User: The target is a bacterial gluconolactonase.

Target sequence: MTTAAEDSASSQPTGPLAQGARLERVATAGTWLEGPVWLPHRRCVRFSDIPGNRILEFSEDTGETSVYCDAAEFTNGRTLDLDGHVVQCSHGRRAVERDTGRGVSTLVDTWRGVRFNSPNDVVVKSDGTIWFTDPSYGIKKAHEGHPGECEYGDHYVFRLDPATGHVDPVVIDVEMPNGLAFSPDESLLYVADSSVEPPTGVVDPARPGGHALHVYDVYAGRHCKNGRTFAEVSPGLPDGFRVDVDGNVWTSSADSVQVFSPAGERIGRIPVPEVVSNVCFGGDDGRTLYVTATTSLYRIRTTTTDAVTVARSRTA

Starting minibinder sequence: LILPKDPTKEDREQYSEELQKVIDYYQNLADNTEDVNIKEFAKNIVKVSARKKLKAELDQEIPDDEQ

The two are predicted to dock like this:
């Protein structure tokens, strides 16, 4: 007798999904897609093809994908600030940037007199501060940026106060921090470590880093304490992820989007035929999950929305 | 090298200064060695020491008027 868990893991999507939901491929657009964000005013998903050095938009109005920017400087993660402008990570410029639609400006590109490595993913907290991860992928991989050196010798998560320009590390003990997201009340910060993809069947616990999501308590709106393993992700690595209004974590992996409860238990799995890089919530009701996975953009209907809607309900 | 329990401002400054000496020594070793293994070892010591120094700074921010 095959167990219900084996059947659930093998083929059908499970989790907080609309009844009868199926994963639908809506665009084939590049080589390594990343950085999806829903733009409500344009009714589109903006995302990157990082090796293709382009920013693209998939329109829900037309079903077509267009080039937004073809000199992207290897942009990666992106999100919306409190004014609805795009905040994005540039591997090529080694910076966090704002795109208002009328131009791209640098928000921050140095800390203590040295450049960042290659900012990877970014979120905006409800107080307007900008939190981003700074692993070295874009200075180590020529197809993801411009080769260079880690000028501060490590890989931190930083917090920028855009009103003052002050930037500080907030997480310093994740080996290759990648995706990040807050819990709905912003009392927790999740950070993905994408540093070690073990060979098939081999795990070496003596090597630093891993393939886990970590979680921190956020104190006084800025200090990260009590870091701990939240969940290990397999197969592959956690890359990008999002948190929904119920506190569930929706993470990328090599073969699926996996959904973890706030307690760290897997409660859902959406099989994807390509390696998943990132996700975002969008659509007119905020209940469509968009999935960037290698060459393609996918979508699936859910019963939930992005956690940021809770924290930002006061700003509307 | 350890930070005493309930450290004074001077204790924190000494801890930070001693870690900086370790950082400087191993950074110089990393910059001047041709041995890949010694270079990687030295870089790791710098990284670990810098994390300790930074963590102490992040955990122990005390305004002067609370001293």
């Amino acid at each position: 007798m095959t167990t219900a868990a084996e059947d659930s893991a093998s083929s059908q999507p499970t989790g907080p999904l609309a009844q009868g939901a199926r994963l639908e491929r809506v665009a084939t657009a590049g080589t390594w897609l990343e950085g999806p964000v829903w733009l409500p005013h344009r009714r589109c998903v903006r995302f990157s093809d990082i090796p293709g050095n382009r920013i693209l938009e998939f329109s829900e109005d037309t079903g077509e994908t267009s080039v937004y920017c073809d000199a992207a400087e290897f942009t990666n993660g992106r999100t919306l600030d409190l004014d609805g402008h795009v905040v994005q990570c540039s591997h090529g410029r080694r910076a966090v940037e704002r795109d208002t639609g009328r131009g791209v400006s640098t928000l921050v590109d140095t800390w203590r007199g040295v450049r960042f490595n290659s900012p990877n993913d970014v979120v905006v907290k409800s107080d307007g501060t900008i939190w981003f991860t700074d692993p070295s992928y874009g200075i180590k991989k020529a197809h993801e940026g411009h080769p260079g050196e880690c000028e501060y010798g490590d890989h931190y998560v930083f917090r920028l106060d855009p009103a003052t320009g002050h930037v500080d590390p907030v997480v310093i003990d994740v080996e290759m921090p990648n995706g990040l997201a807050f819990s709905p009340d912003e009392s927790l910060l999740y950070v993905a470590d994408s540093s070690v993809e073990p060979p098939t069947g081999v795990v070496d616990p003596a090597r630093p880093g891993g393939h886990a999501l970590h979680v921190y308590d956020v104190y006084a709106g800025r200090h990260c304490k009590n870091g701990r393993t939240f969940a290990e992700v397999s197969p592959g690595l956690p890359d990008g992820f999002r948190v929904d209004v119920d506190g569930n974590v929706w993470t990328s992996s090599a073969d699926s989007v996996q959904v973890f409860s706030p307690a760290g238990e897997r409660i859902g799995r959406i099989p994807v035929p390509e390696v998943v890089s990132n996700v975002c919530f969008g659509g007119d009701d905020g209940r469509t999950l968009y999935v960037t996975a290698t060459t393609s953009l996918y979508r699936i209907r859910t019963t939930t929305t992005d956690a940021v809607t809770v924290a930002r309900s006061r700003t509307a | 090298l350890i930070l005493p329990k309930d450290p004074t401002k001077e204790d924190r400054e000494q801890y930070s200064e001693e870690l900086q000496k370790v950082i400087d020594y191993y950074q110089n070793l990393a910059d001047n060695t041709e041995d890949v293994n010694i270079k990687e070892f030295a870089k790791n010591i710098v990284k670990v020491s810098a994390r300790k120094k930074l963590k102490a700074e992040l955990d122990q921010e005390i305004p002067d008027d609370e001293q």

Expert: All the structures and binding effects described here come from a structure prediction model, not from laboratory measurements.

User: What does R51Y do to the starting binder?

Expert: Predicted binding is much weaker. R51, in the binder's second helix, forms salt bridges with the target's D154 and E175 and a hydrogen bond to the backbone of its I172. With tyrosine there, the model cannot place the binder reliably. A neutral ring probably makes a poor substitute for a long, positive side chain among these acidic loop residues.

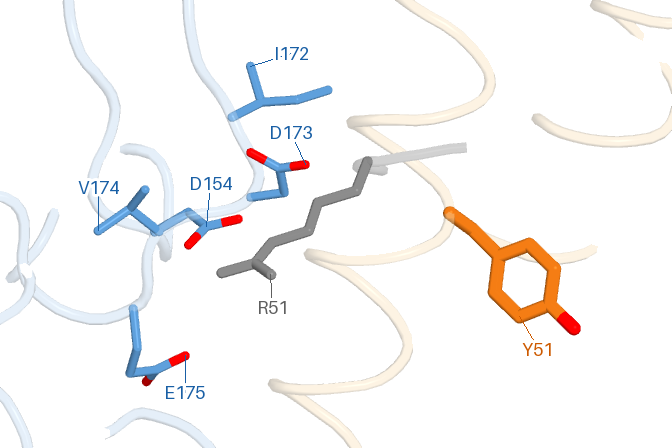
R51Y laid onto the earlier pose, with the old side chain in gray, the new one in orange and target residues, including D154, I172 and E175, in blue. These views use one predicted model apiece and draw its polar contacts as dashes; the description keeps to bonds found in a majority of the models.

User: What about K47N, one turn earlier in that helix?

Expert: The modelled interaction gets weaker. K47 rests against the target's D154 and pairs with E175, whereas asparagine touches target G153 and hydrogen-bonds to its backbone. The binder shifts: its R51 trades E175 and I172 for a salt bridge with target D204, and its L58 meets I172. This arrangement seems less favorable, though the contacts do not single out a cause.

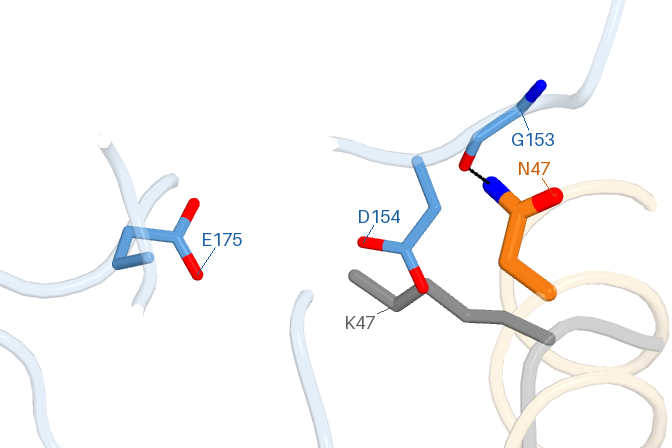
K47N with the target's G153, D154 and E175.

User: How does L58P fare?

Expert: It makes predicted binding far weaker. The binder's L58 only grazes the target's P169 and H223, yet the proline variant has no dependable docked position. Proline lacks the backbone NH that a helix uses for hydrogen bonding, so the likely problem is distortion of the second helix, which carries the interface.

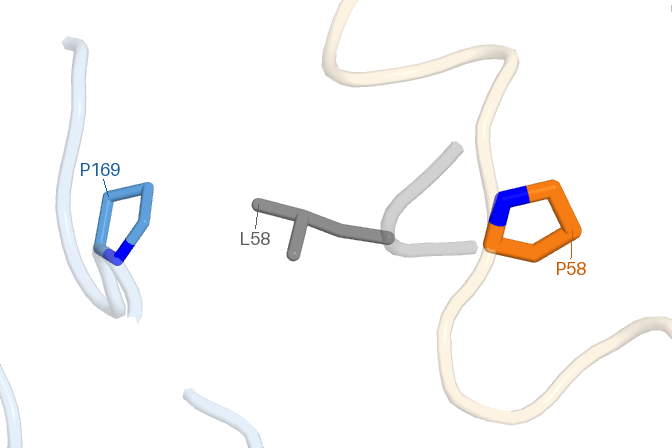
L58P laid onto the earlier pose, beside the target's P169.

User: What happens with F41I+E61M?

Expert: The modelled interaction gets stronger, and this variant becomes the best design so far. Both positions are in the second helix. Position 41 has no lasting contact with the target before or after. E61 has none either, but methionine lies against the target's H223. A flexible, nonpolar side chain plausibly suits that ring, although the two replacements arrive together and neither can be credited alone.

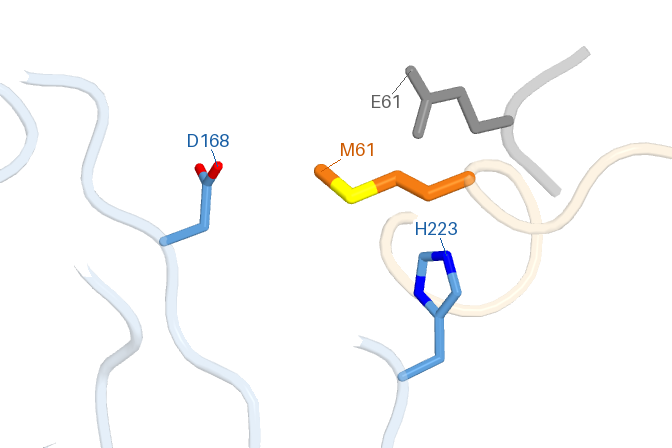
E61M with the target's D168 and H223.

User: And adding P4T+K9E to that design?

Expert: Predicted binding is essentially unchanged, so neither is kept. Binder position 4 lies in a loop and position 9 in the first helix, and neither engages the target with its old or new side chain. The binder's L54 registers a contact with target W111, with no evident benefit.

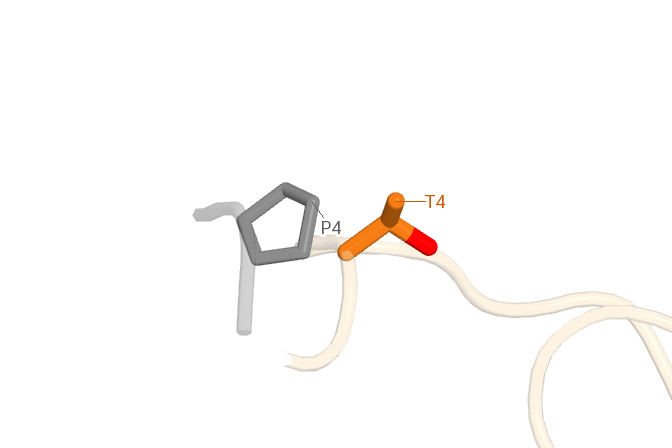
P4T, with no target residue near enough to be drawn.

User: What comes of K39F+M61E?

Expert: The modelled interaction becomes much weaker. Position 39, in the second helix, stays clear of the target either way. At 61, methionine's contact with target H223 gives way to a glutamate near the negatively charged target D168. The binder moves, its I62 leaving target K225 while its N44 and V48 reach the loop around target V202. Charge repulsion is a reasonable explanation, but K39F may also contribute, and both are dropped.

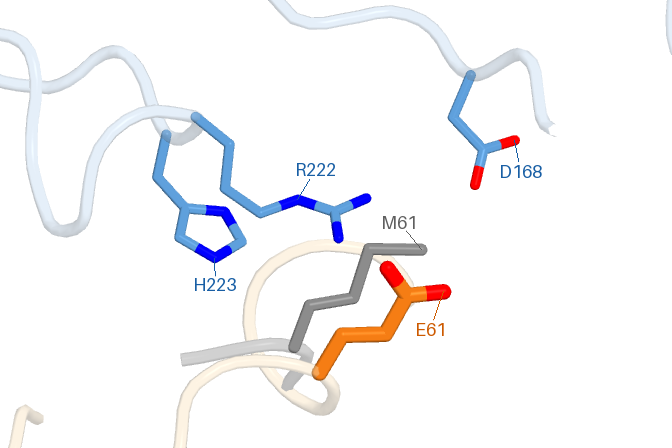
M61E with the target's D168, R222 and H223.

User: What is the effect of R51K+E66Y?

Expert: Predicted binding is weaker than for the best design so far. Lysine at 51 keeps the salt bridge to target D154 and the hydrogen bond to I172's backbone, but misses E175. Near the binder's end, tyrosine at 66 leans on target Y219, which glutamate only brushed. The binder's K47 also stops resting against D154, while its L54 and L58 gain contact with target W111 and P169. Arginine's broad charged tip may span the acidic residues better than lysine's, though E66Y could share responsibility.

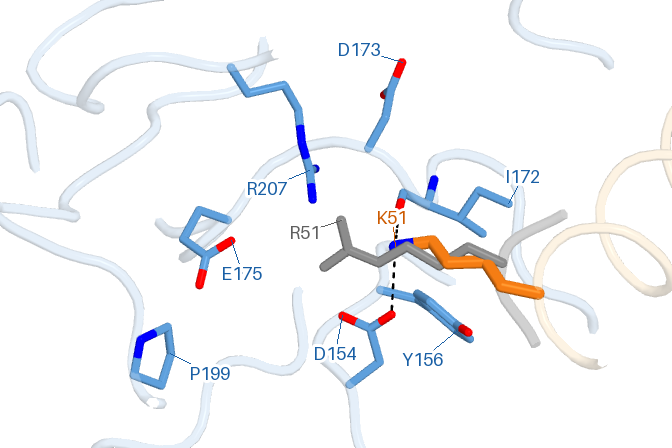
R51K with target residues including D154, I172 and E175.

User: What does P63K do?

Expert: With this replacement the modelled interaction gets stronger, making a new best design so far, which carries F41I+E61M+P63K. Neither proline nor lysine at 63 holds onto the target. The difference appears at the binder's D65, which gains a salt bridge with target R222 and a hydrogen bond to H223. Removing proline probably lets the end of the second helix settle into a shape that presents D65 to them.

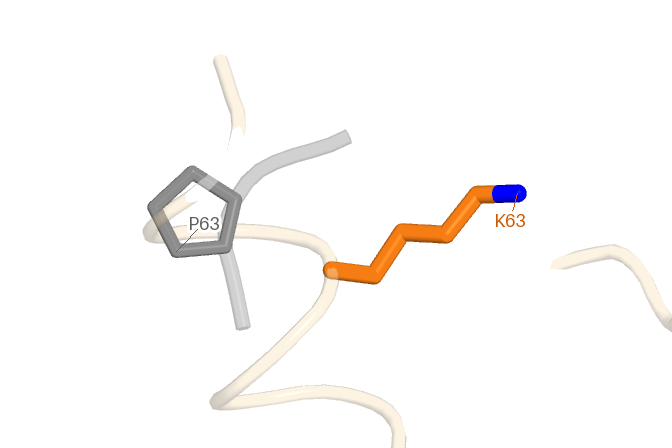
P63K, with no target residue close enough to be shown.

User: How does K47R compare with that design?

Expert: Predicted binding stays about the same, and lysine is retained. In this design K47 lies against the target's D154 and forms salt bridges with both D154 and E175. Arginine reproduces those contacts, as might be expected from another long, positive side chain.

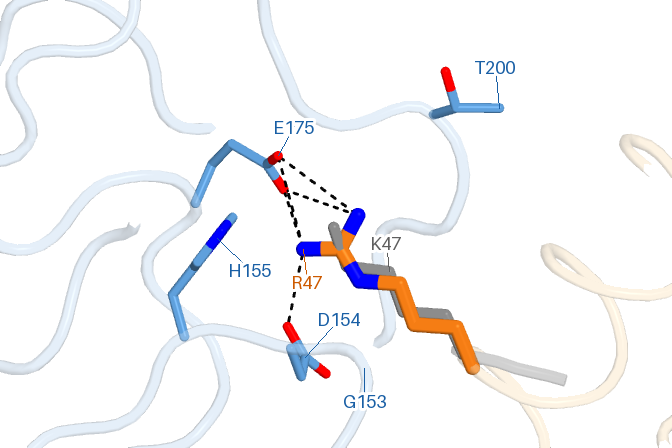
K47R with target residues including D154 and E175.

User: And D11E?

Expert: There is no real change in the modelled interaction, so D11 stays. This position in the binder's first helix does not engage the target with either residue, and the replacement merely lengthens an acidic side chain.

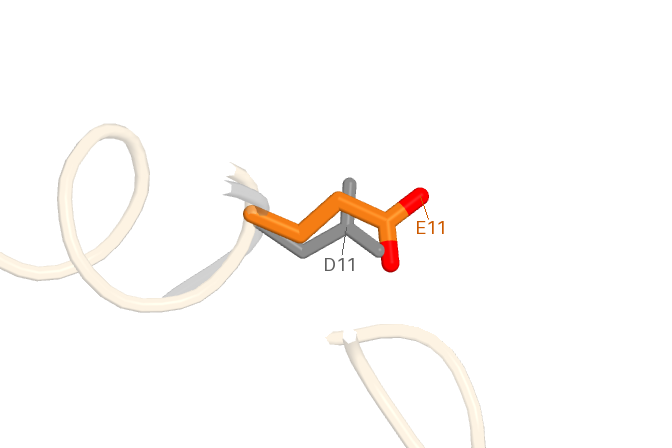
D11E, with no target residue within drawing range.

User: What about the charge reversal E40K?

Expert: It leaves predicted binding about level and is not carried forward. Position 40 is in the second helix, but neither side chain makes a persistent target contact. The binder's K53 comes near the similarly charged target R112, without an apparent cost.

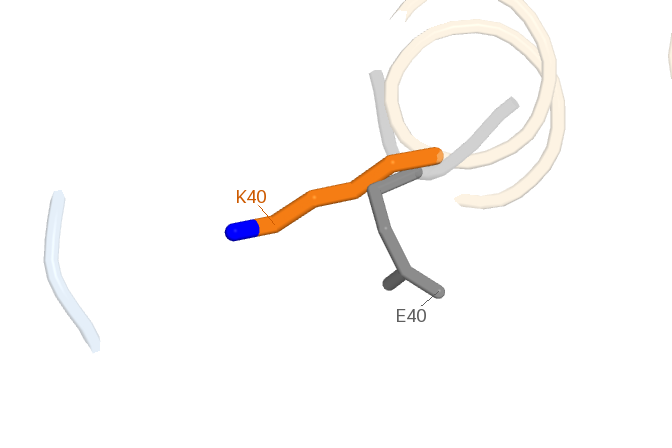
E40K, with no target residue near enough to appear.

User: What does N44F change?

Expert: The modelled interaction is much as before, and N44 remains. This asparagine in the binder's second helix just skims the target's T200, and phenylalanine finds no stable contact. A larger hydrophobic side chain seems to offer little when it has no partner surface.

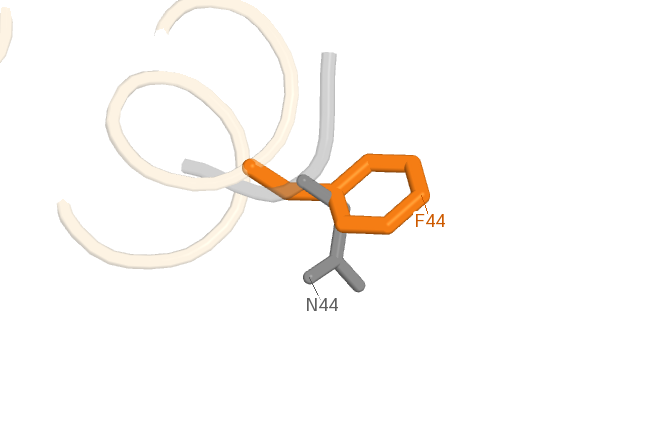
N44F, with no target residue close enough to be drawn.

User: How does K47H+R51Y turn out?

Expert: Predicted binding is far weaker, and the variant is set aside. Both original side chains form salt bridges with the target's D154 and E175, and R51 also bonds to the backbone of I172. With mostly neutral histidine and neutral tyrosine, the model finds no trustworthy placement. R51Y alone had that effect on the starting design, so this says little about histidine at 47.

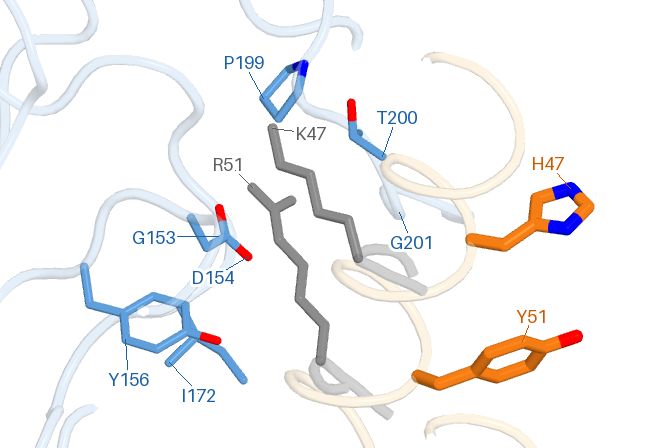
K47H+R51Y laid onto the earlier pose, with target residues including D154, I172 and T200.

User: And K47V on its own?

Expert: The modelled interaction holds roughly steady, so K47 stays. Valine gives up the salt bridges with target D154 and E175 and touches V202 instead. The binder's N44 contacts V202 and hydrogen-bonds to the backbone of target V203, while its V48 meets target D204. Meanwhile R51 loses E175 and its bond to I172. The new loop contacts may offset these losses. Positive charge at 47 therefore looks dispensable here, even though asparagine fared worse in the starting design.

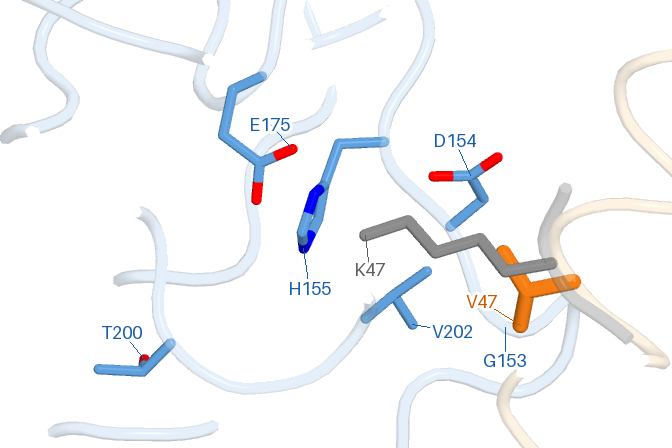
K47V with target residues including D154, E175 and V202.

User: What results from L54Y+E66L?

Expert: Predicted binding becomes much weaker, and neither is kept. L54, in the binder's second helix, nestles among the target's W111, Y156, P169 and I172. Tyrosine retains W111 and Y156 and hydrogen-bonds to target R112, but loses P169 and I172. At 66, leucine touches target Y219 just as glutamate does in the best design so far. The binder's L58 also leaves I172, and its D65 loses the salt bridge to R222. Tyrosine may be too bulky and polar for this hydrophobic patch, but its effect cannot be separated from that of E66L.

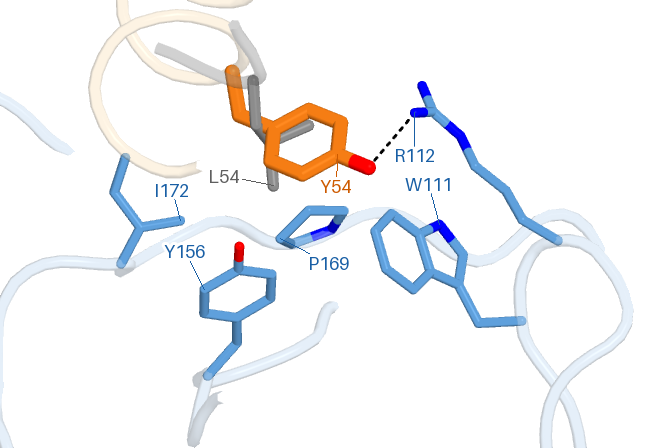
L54Y with the target's W111, R112, Y156, P169 and I172.

User: What about I62E?

Expert: Little changes in the modelled interaction, and isoleucine is retained. I62, late in the second helix, sits against the target's Y219, H223 and K225. Glutamate still touches H223 and K225 and adds a salt bridge to K225, but both it and the binder's E66 lose contact with Y219. The charge pairing appears to balance the lost packing.

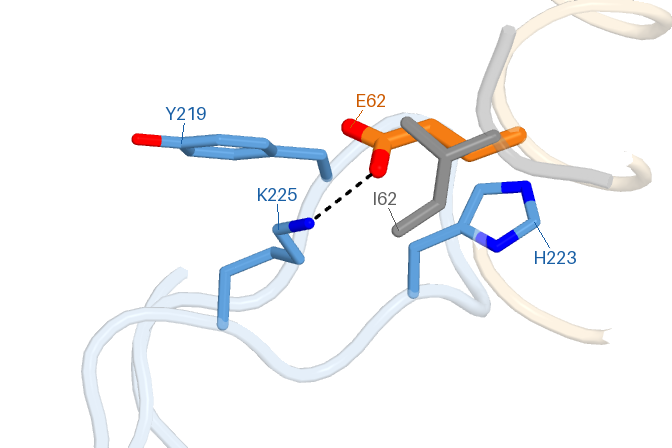
I62E with the target's Y219, H223 and K225.

User: And K55Q?

Expert: Predicted binding is about the same, so this is not adopted. K55, in the binder's second helix, makes only glancing contact with target I172. Glutamine sits more fully against it, and the binder's R51 adds packing with target D154, but these adjustments seem too small to matter.

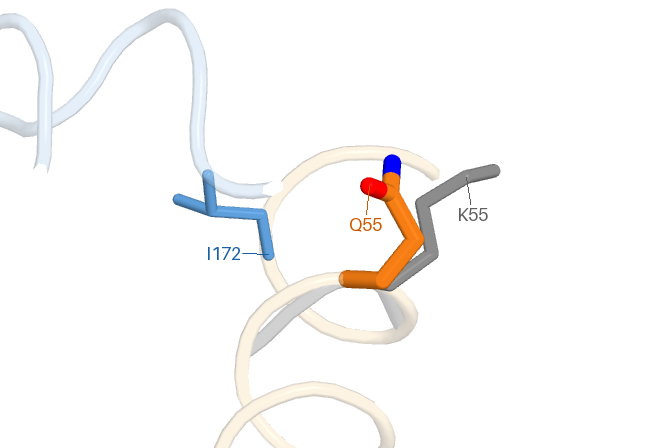
K55Q beside the target's I172.

User: Which design is best overall, and what does this target want from a binder?

Expert: The best is the starting design with F41I+E61M+P63K. Its predicted binding is much stronger than at the start, and its interface is modelled with confidence.

Final sequence: LILPKDPTKEDREQYSEELQKVIDYYQNLADNTEDVNIKEIAKNIVKVSARKKLKAELDQMIKDDEQ

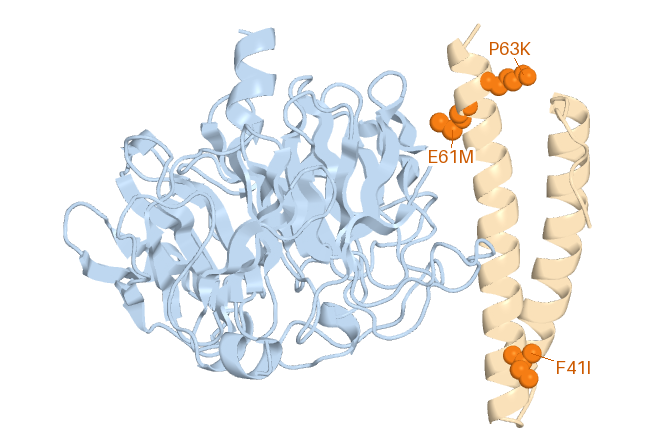
The final complex, with the target in pale blue, the binder in pale orange and side chains that differ from the start as orange spheres.

The predictions favor an unbroken second helix that matches charged and hydrophobic patches along the target. Arginine is preferred at binder position 51, where it reaches the target's D154, E175 and I172 backbone. Lysine or arginine at 47 pairs with the same acidic residues, although valine does about as well through different contacts. The binder's L54 fits the hydrophobic patch of target W111, Y156, P169 and I172, with L58 also covering I172 and E57 pairing with target R112.

Toward the helix end, binder position 62 accepts either isoleucine against the target's Y219, H223 and K225 or glutamate paired with K225. The binder's D65 engages R222 and H223, and its E66 rests on Y219. Methionine looks preferable to glutamate at 61, perhaps because it avoids repelling target D168. That evidence comes only from paired replacements, and M61 is not among the final design's main contacts.

The predictions argue against proline at 58 or 63, tyrosine at 51 and asparagine at 47. Lysine at 51 and tyrosine at 54 are also suspect, though each was tried only alongside another replacement. The replacements at 4, 9, 11, 40, 44 and 55, at or beyond the edge of the interface, make little difference to predicted binding.